The target is a HicB-like antitoxin domain protein from Companilactobacillus, possibly a single domain of a longer chain.

Target sequence: MKAVYPIIMRNCKRNYYPYFIDIPDFDISLHAEDPYSGMQAARHRIVDEIDMLAENGKNIPRSNYIIPTSYQADIITLVDVDTNEFYNEKFEHENERHLSYN

Starting 93-residue minibinder: SDEDPSEVIRRVAEEKAEDAELLESRESGDLRYEIYRLEEDGKRYILVILENLRTGRTLIILLGPEDESDEEMYRKARRFVRRFAGELDLEED

Here is the predicted structure of the unmutated complex.
């Protein structure tokens, strides 16, 4: 499954994982060291959430291409995900994906 | 229906850029990037569009809203291009 979702990043100006990342279509948030690692973490978190929703027979949010300029933010971007890439990687390796969130 | 995400992101970027002022456009190796100044609802933003020319993968980044000078906003955008080239699986020289 391929999809696109906006993410919103704000620098909270703290020493530990200073970037707050909001993923509004999934009602998820996480913290990251920097915007680059934040985007990677957001992609992994979205894929894991999609897999969980599918396993539980729940609706998966459709792709959202709207850039939400009404948010208080420092960075707004669109992330692309492909659950088939991560799904194949999971079956080829028994190693778990590691998501960083707190 | 199942459009390629990179093509959709590029189209969204082009639509945002229609009302934006181009500040810089550069192509270096497999990377093309454009930096725009964008105003929306009375707020100022910097729009950065990066494309991997080999794969067509596109990244759109909106910085702001900003009250900083144009020079400061532009410098911030240039730093973003350097940091996000790796997100597009681009070689760095």
């Amino acid at each position: 499954m391929k999809a696109v979702y906006p993410i919103i990043m704000r620098n909270c100006k703290r020493n530990y994982y200073p970037y707050f990342i909001d993923i509004p279509d999934f009602d998820i948030s996480l913290h990251a060291e920097d915007p680059y690692s934040g985007m990677q973490a957001a992609r992994h978190r979205i894929v894991d959430e999609i897999d969980m929703l599918a396993e539980n027979g729940k609706n998966i949010p459709r792709s959202n291409y709207i850039i939400p300029t009404s948010y208080q933010a420092d960075i707004i971007t669109l992330v692309d995900v492909d659950t088939n890439e991560f799904y194949n990687e999971k079956f080829e390796h028994e190693n778990e994906r590691h998501l960083s969130y707190n | 229906s199942d459009e390629d995400p990179s093509e959709v992101i590029r189209r969204v970027a082009e639509e945002k850029a229609e009302d934006a002022e181009l500040l810089e456009s550069r192509e270096s190796g497999d990377l093309r990037y454009e930096i725009y100044r964008l105003e929306e609802d009375g707020k100022r933003y910097i729009l950065v569009i990066l494309e991997n020319l080999r794969t067509g993968r596109t990244l759109i980044i909106l910085l702001g809203p900003e009250d900083e000078s144009d020079e400061e906003m532009y410098r911030k955008a240039r730093r973003f291009v350097r940091r996000f080239a790796g997100e597009l699986d681009l070689e760095e020289d």

The site spans a target strand, D74 to V81, together with V4 on another strand, a loop from Y65 to Y71, and a helix bearing P35, Y36 and M39. The binder lays its strand 4 alongside the first strand, with helices 1 and 2 on either side.

Every structure and every effect on binding described here is computed, not measured. Each trial modifies the template, the best design so far, and substitutions always refer to the binder.

## Trial 1

Problem: In helix 1, P5 touches target K2 and V4, V12 touches target I67 and L78, and K16 meets target I67. In helix 2, F84 covers target P35, Y36 and M39. What does P5W+V12W+K16H+F84M do?

Solution: The variant is far less likely to bind, by the model, and is dropped. It cannot be placed reliably on the target. The tryptophans may be too bulky, but no substitution is tested alone.

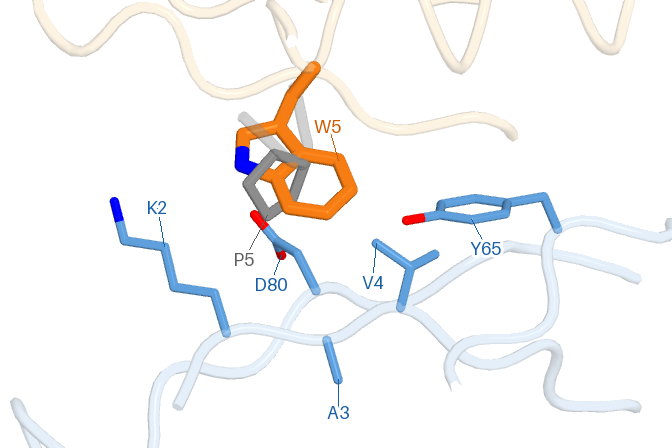
P5W overlaid on the template's pose near target K2, V4 and D80, with the old side chain gray, the new one orange and target residues blue. Dashes in these pictures mark polar contacts in a single prediction; the text goes by what most predictions agree on, which may be fewer bonds.

## Trial 2

Problem: K43, in strand 3, has no lasting contact with the target. How does K43R fare?

Solution: Predicted affinity hardly moves, so the template stays. The arginine hydrogen-bonds to the backbone of target T69, while binder F84 loses target P35. An exposed hydrogen bond may gain little over bonding to water.

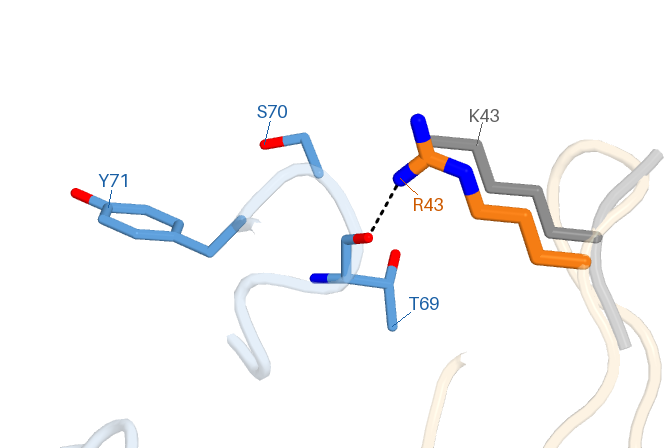
K43R beside target T69, S70 and Y71.

## Trial 3

Problem: L59, in strand 4, rests against target M39. What follows from L59Y?

Solution: The modelled interaction gets stronger, and this becomes the template. Tyrosine keeps the M39 contact, and binder L88 now reaches target Y36, although F84 leaves target P35 and E87 nears the like-charged target D34. The ring may shift how helix 2 settles, but the contacts give no clear explanation.

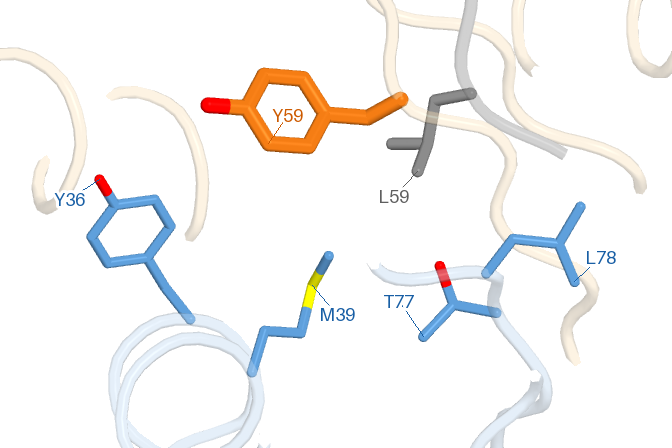
L59Y among target Y36, M39 and T77.

## Trial 4

Problem: V8, in helix 1, touches target Y65. E87, in helix 2, lies against target Y36 and near target D34. What is the effect of V8I+E87K?

Solution: The pair is expected to enhance affinity, and both are carried forward. I8 adds a contact with target V4, K87 forms a salt bridge with D34, and binder E92 gains a hydrogen bond to Y36. Fuller hydrophobic packing and a repulsion turned to attraction could both contribute.

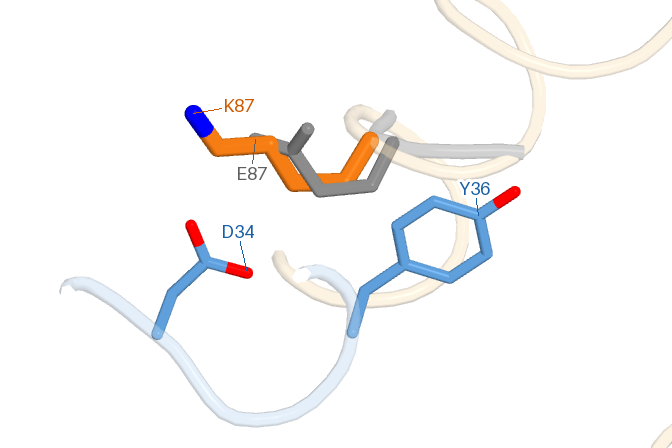
E87K with target D34 and Y36.

## Trial 5

Problem: In this template, K43 hydrogen-bonds to the backbone of target T69. In strand 4, I61 grazes target I75 to T77, and L62 pairs with and leans on target I76. In helix 2, L88 touches target Y36. What about K43R+I61L+L62Y+L88I?

Solution: By the model this variant is more likely to bind, and it becomes the template. Y62 keeps its I76 contacts and spreads onto target I67 and T69. R43 adds target S70 and the Y71 backbone, L61 settles against T77, and I88 stays on Y36. Broader coverage of the loop may help, though the credit cannot be divided.

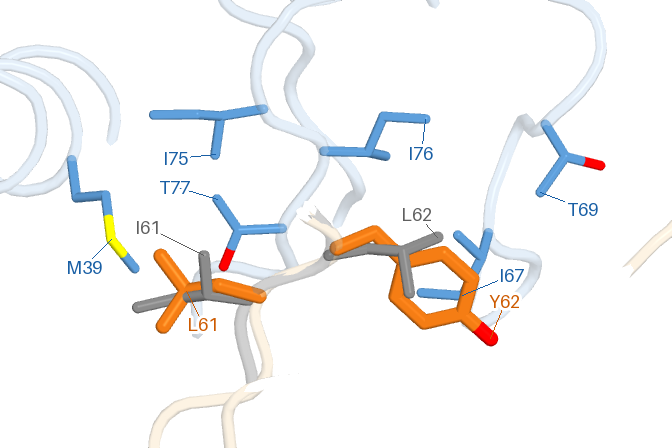
L62Y and I61L with target I67, T69, I76 and T77.

## Trial 6

Problem: S1 brushes target K2, and R57 in strand 4 forms a salt bridge with target D80 close to target R43. In helix 2, F80 touches target P35 and I75, and F84 covers target P35, Y36 and M39. How does S1K+R57E+F80Q+F84W compare?

Solution: The modelled interaction gets much weaker, and the template stays. The binder docks differently, with E57 at target H44, Q80 at target I28, S29 and R45, W84 at target M52, and K1 free. Reversing the charge facing D80 while altering both phenylalanines plausibly undoes the original fit.

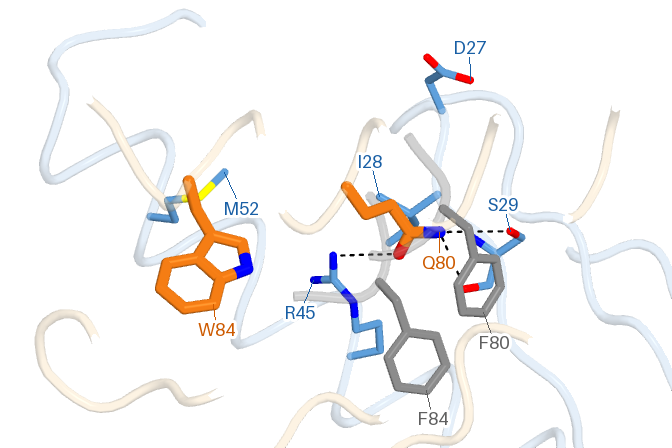
F80Q and F84W, with the binders superimposed, near target I28, S29, R45 and M52.

## Trial 7

Problem: Y59 sits against target M39. What happens with Y59H?

Solution: The model sees about the same affinity, and Y59 is retained. Histidine only skims target Y36, M39 and R43, so close contact with M39 seems not to explain tyrosine's earlier advantage over leucine.

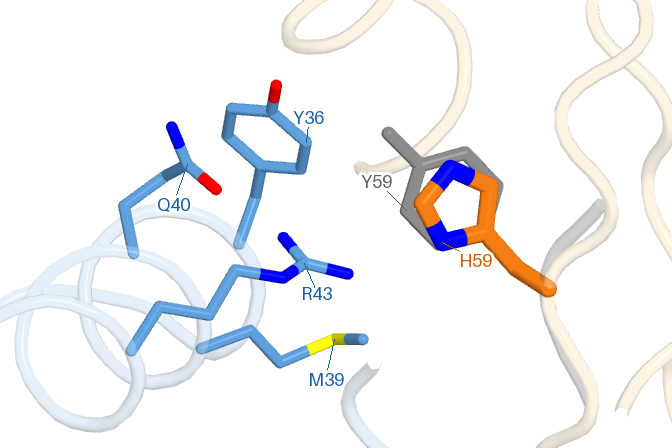
Y59H near target Y36, M39 and R43.

## Trial 8

Problem: I9, in helix 1, contacts target V4, L78 and D80. What does I9V do?

Solution: The modelled interaction is essentially unchanged, and the template stands. Valine keeps only V4, suggesting that a smaller hydrophobic side chain suffices here.

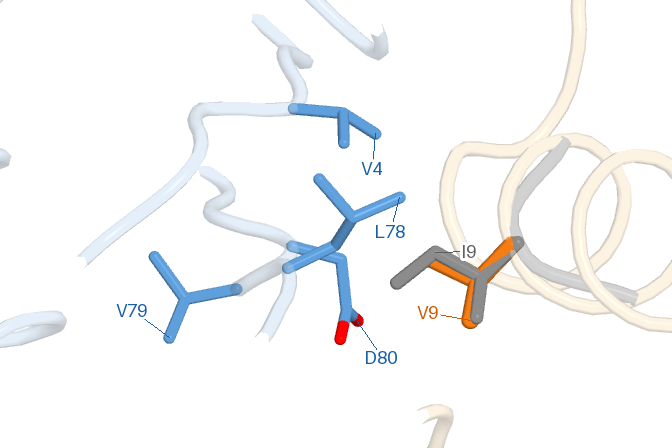
I9V with target V4, L78 and D80.

## Trial 9

Problem: I9 touches target V4, L78 and D80, and D41, in a loop, hydrogen-bonds to target T69. E91 and E92, around the end of helix 2, touch target Y36, E92 with a hydrogen bond. How does I9Q+D41E+E91K+E92I fare?

Solution: The set is expected to reduce affinity and is discarded. Q9 hydrogen-bonds to D80 and the L78 backbone, but E41 scarcely reaches T69, and K91 and I92 leave Y36. The new polar bonds apparently fail to repay these losses.

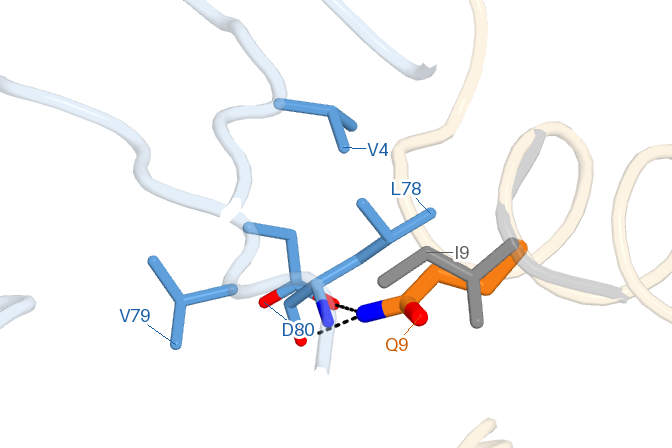
I9Q with target V4, L78 and D80.

## Trial 10

Problem: V12 touches target L78, R57 pairs with target D80, L61 meets target T77, and I88 meets target Y36. What follows from V12K+R57A+L61R+I88T?

Solution: Binding becomes far less likely, by the model, so the template stays. No dependable placement emerges. Putting charges at two hydrophobic positions while removing a salt bridge is a possible cause.

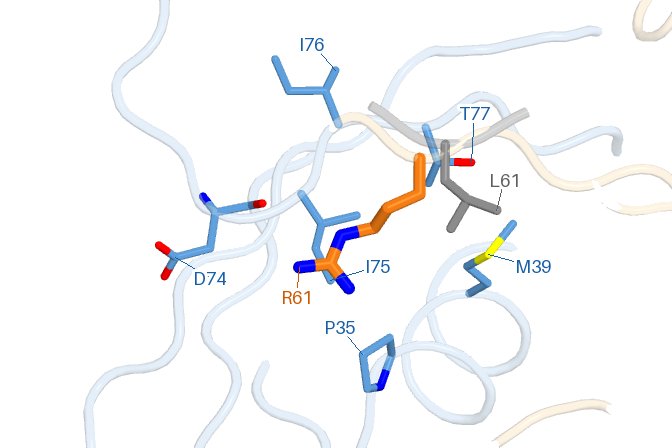
L61R overlaid on the template's pose near target M39, I75 and T77.

## Trial 11

Problem: L63, in strand 4, lies against target I75. What is the effect of L63V?

Solution: The modelled interaction weakens, and L63 is kept. Valine loses I75 and just brushes target D74. Binder L61 shifts from target T77 to I75, and binder R43 and F84 lose target Y71 and P35, respectively. Valine is probably too short to fill leucine's place, and its neighbors adjust.

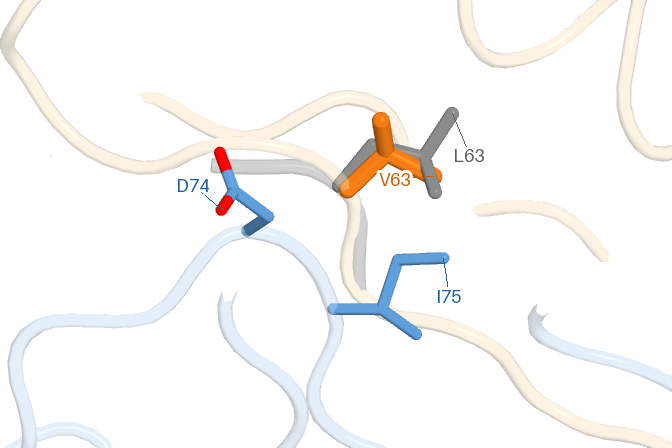
L63V beside target D74 and I75.

## Trial 12

Problem: I8 touches target V4 and Y65, while F84 covers target P35, Y36 and M39. How does I8R+F84P compare?

Solution: This pair is expected to reduce affinity sharply and is rejected. The binder adopts another pose, with R8 off the target and P84 against target M52. Proline may distort helix 2, and arginine suits a hydrophobic patch poorly; either could be responsible.

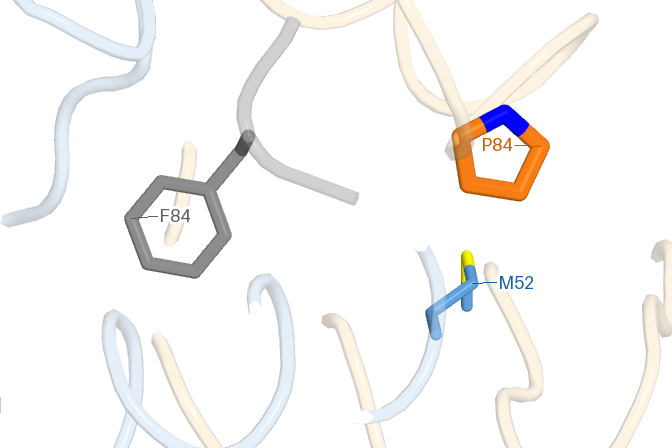
F84P, with the binders superimposed, near target M52.

## Trial 13

Problem: I8 contacts target V4 and Y65. What happens with I8L?

Solution: Expected affinity stays about level, and the template is unchanged. Leucine holds both contacts, and binder V12 also reaches Y65. Hydrophobic character seems to matter more here than branching.

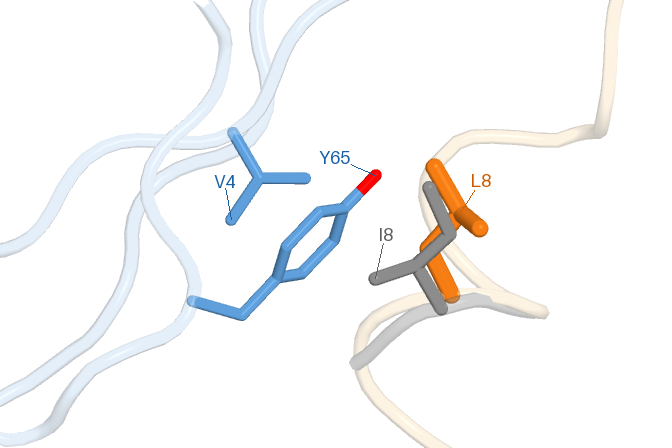
I8L with target V4 and Y65.

## Trial 14

Problem: R57 pairs with target D80, F80 touches target P35 and I75, F84 covers target P35, Y36 and M39, and E92 hydrogen-bonds to target Y36. What does R57P+F80Y+F84M+E92Q do?

Solution: The variant is less likely to bind, by the model, and is set aside. Y80 preserves its contacts, but M84 keeps only Y36, and P57 and Q92 lose touch with the target. Binder E91 picks up a hydrogen bond to Y36, apparently too little to offset the lost salt bridge and packing.

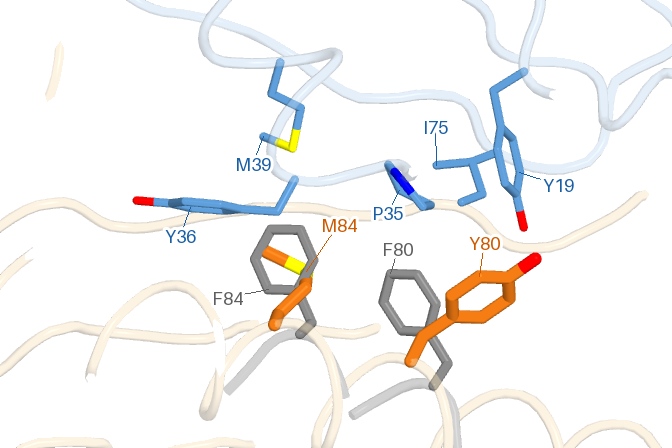
F80Y and F84M with target P35, Y36, M39 and I75.

## Trial 15

Problem: Binder R43 touches target S70 and hydrogen-bonds to the backbone of target T69 and Y71. How does R43H fare?

Solution: There is no real change in the modelled interaction, so arginine remains. Histidine merely grazes T69, against which binder D41 now rests. As in trial 2, hydrogen bonds from position 43 appear to add little.

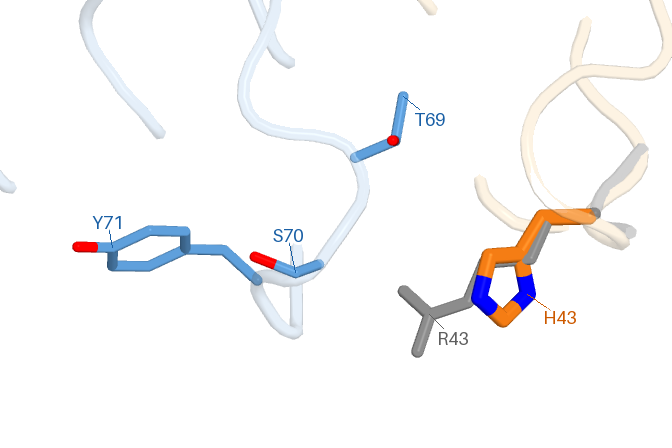
R43H beside target T69, S70 and Y71.

## Trial 16

Problem: F80 touches target P35 and I75, and E91 touches target Y36. What follows from F80K+E91L?

Solution: The variant is about as likely to bind, by the model, and the template stays. K80 gives up both contacts and only brushes target D74, while L91 remains on Y36. The ring at position 80 may be dispensable, unless leucine compensates for its loss.

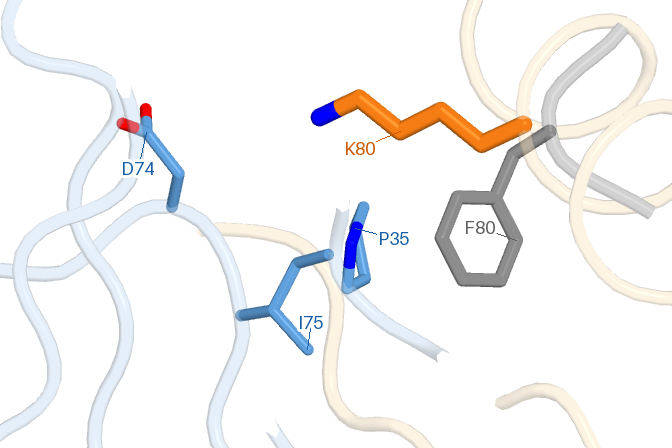
F80K near target P35, D74 and I75.

## Trial 17

Problem: I60, in strand 4, touches target L78 and makes a backbone hydrogen bond with target T77. What is the effect of I60L?

Solution: Predicted affinity holds steady, and I60 is retained. Leucine loses L78 but keeps the hydrogen bond, which may be the more important contact.

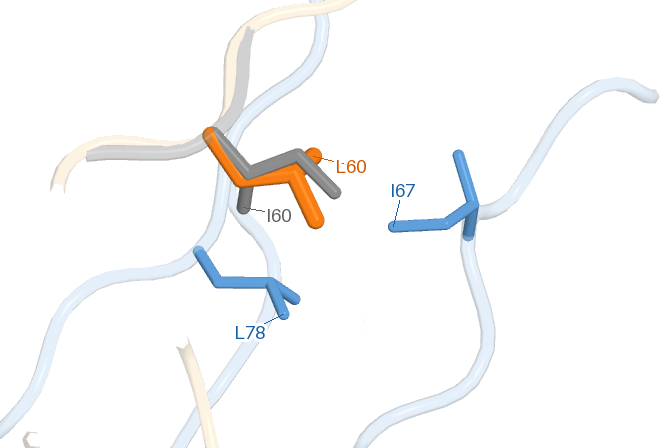
I60L near target I67 and L78.

## Trial 18

Problem: Binder R43 engages target T69 to Y71, R57 pairs with target D80, L61 meets target T77, and E92 hydrogen-bonds to target Y36. How does R43Y+R57Q+L61E+E92D compare?

Solution: The modelled interaction gets weaker, and the template stays. Y43 lies along the loop, Q57 keeps a hydrogen bond to D80 without the salt bridge, and D92 loses Y36. E61 hydrogen-bonds to T77 and touches target M39. Partly burying that charge may be costly, but the substitutions are not separated.

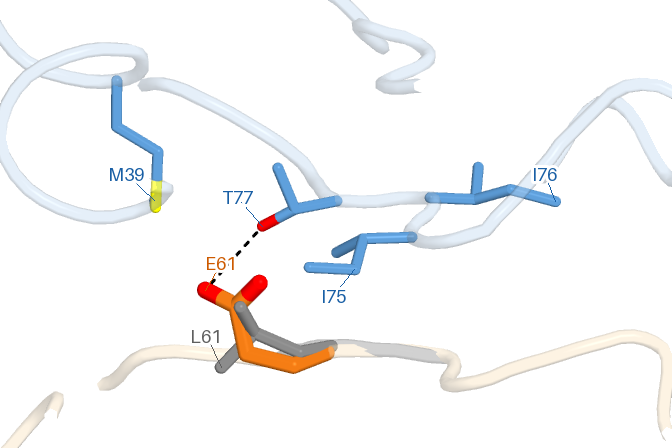
L61E with target M39, I75, I76 and T77.

## What the target wants

The best design is the template from trial 5, carrying V8I+K43R+L59Y+I61L+L62Y+E87K+L88I. By the model it is far more likely to bind than the start, and its interface is confidently predicted.

Final sequence: SDEDPSEIIRRVAEEKAEDAELLESRESGDLRYEIYRLEEDGRRYILVILENLRTGRTYILYLGPEDESDEEMYRKARRFVRRFAGKIDLEED

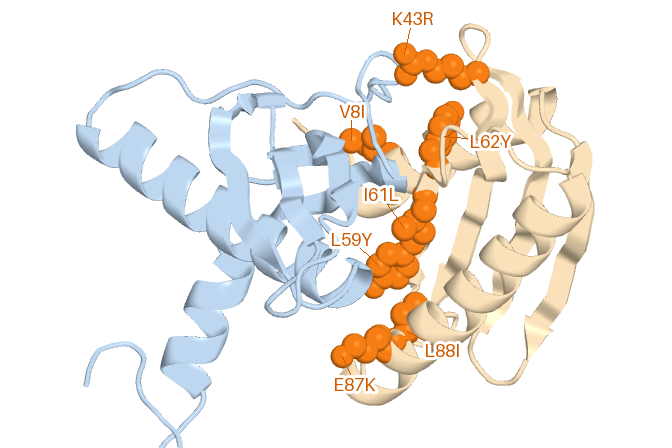
The final complex, with the target pale blue, the binder pale orange and side chains that differ from the start as orange spheres.

The predictions favor a binder strand whose positions 60, 62 and 64 make backbone hydrogen bonds with target T77, I76 and D74. Leucine at 63 against target I75 has direct support, as does a ring at 59 near target M39. Tyrosine at 62, spanning target I67, T69 and I76, and leucine at 61 are supported only as part of a group.

On one flank, the model favors aliphatic side chains at binder 8, 9 and 12, facing target V4, Y65 and L78. On the other, it favors phenylalanine at 84 over target P35, Y36 and M39, with 88 and 92 touching Y36. Positive charges at 57 and 87 complement target D80 and D34. These preferences rest mostly on combined substitutions. Binder positions 43 and 80 appear more tolerant.

The predictions argue against shortening L63 and, less certainly, against charges at 8, 12 or 61, tryptophans at 5 and 12, and replacing R57 or F84.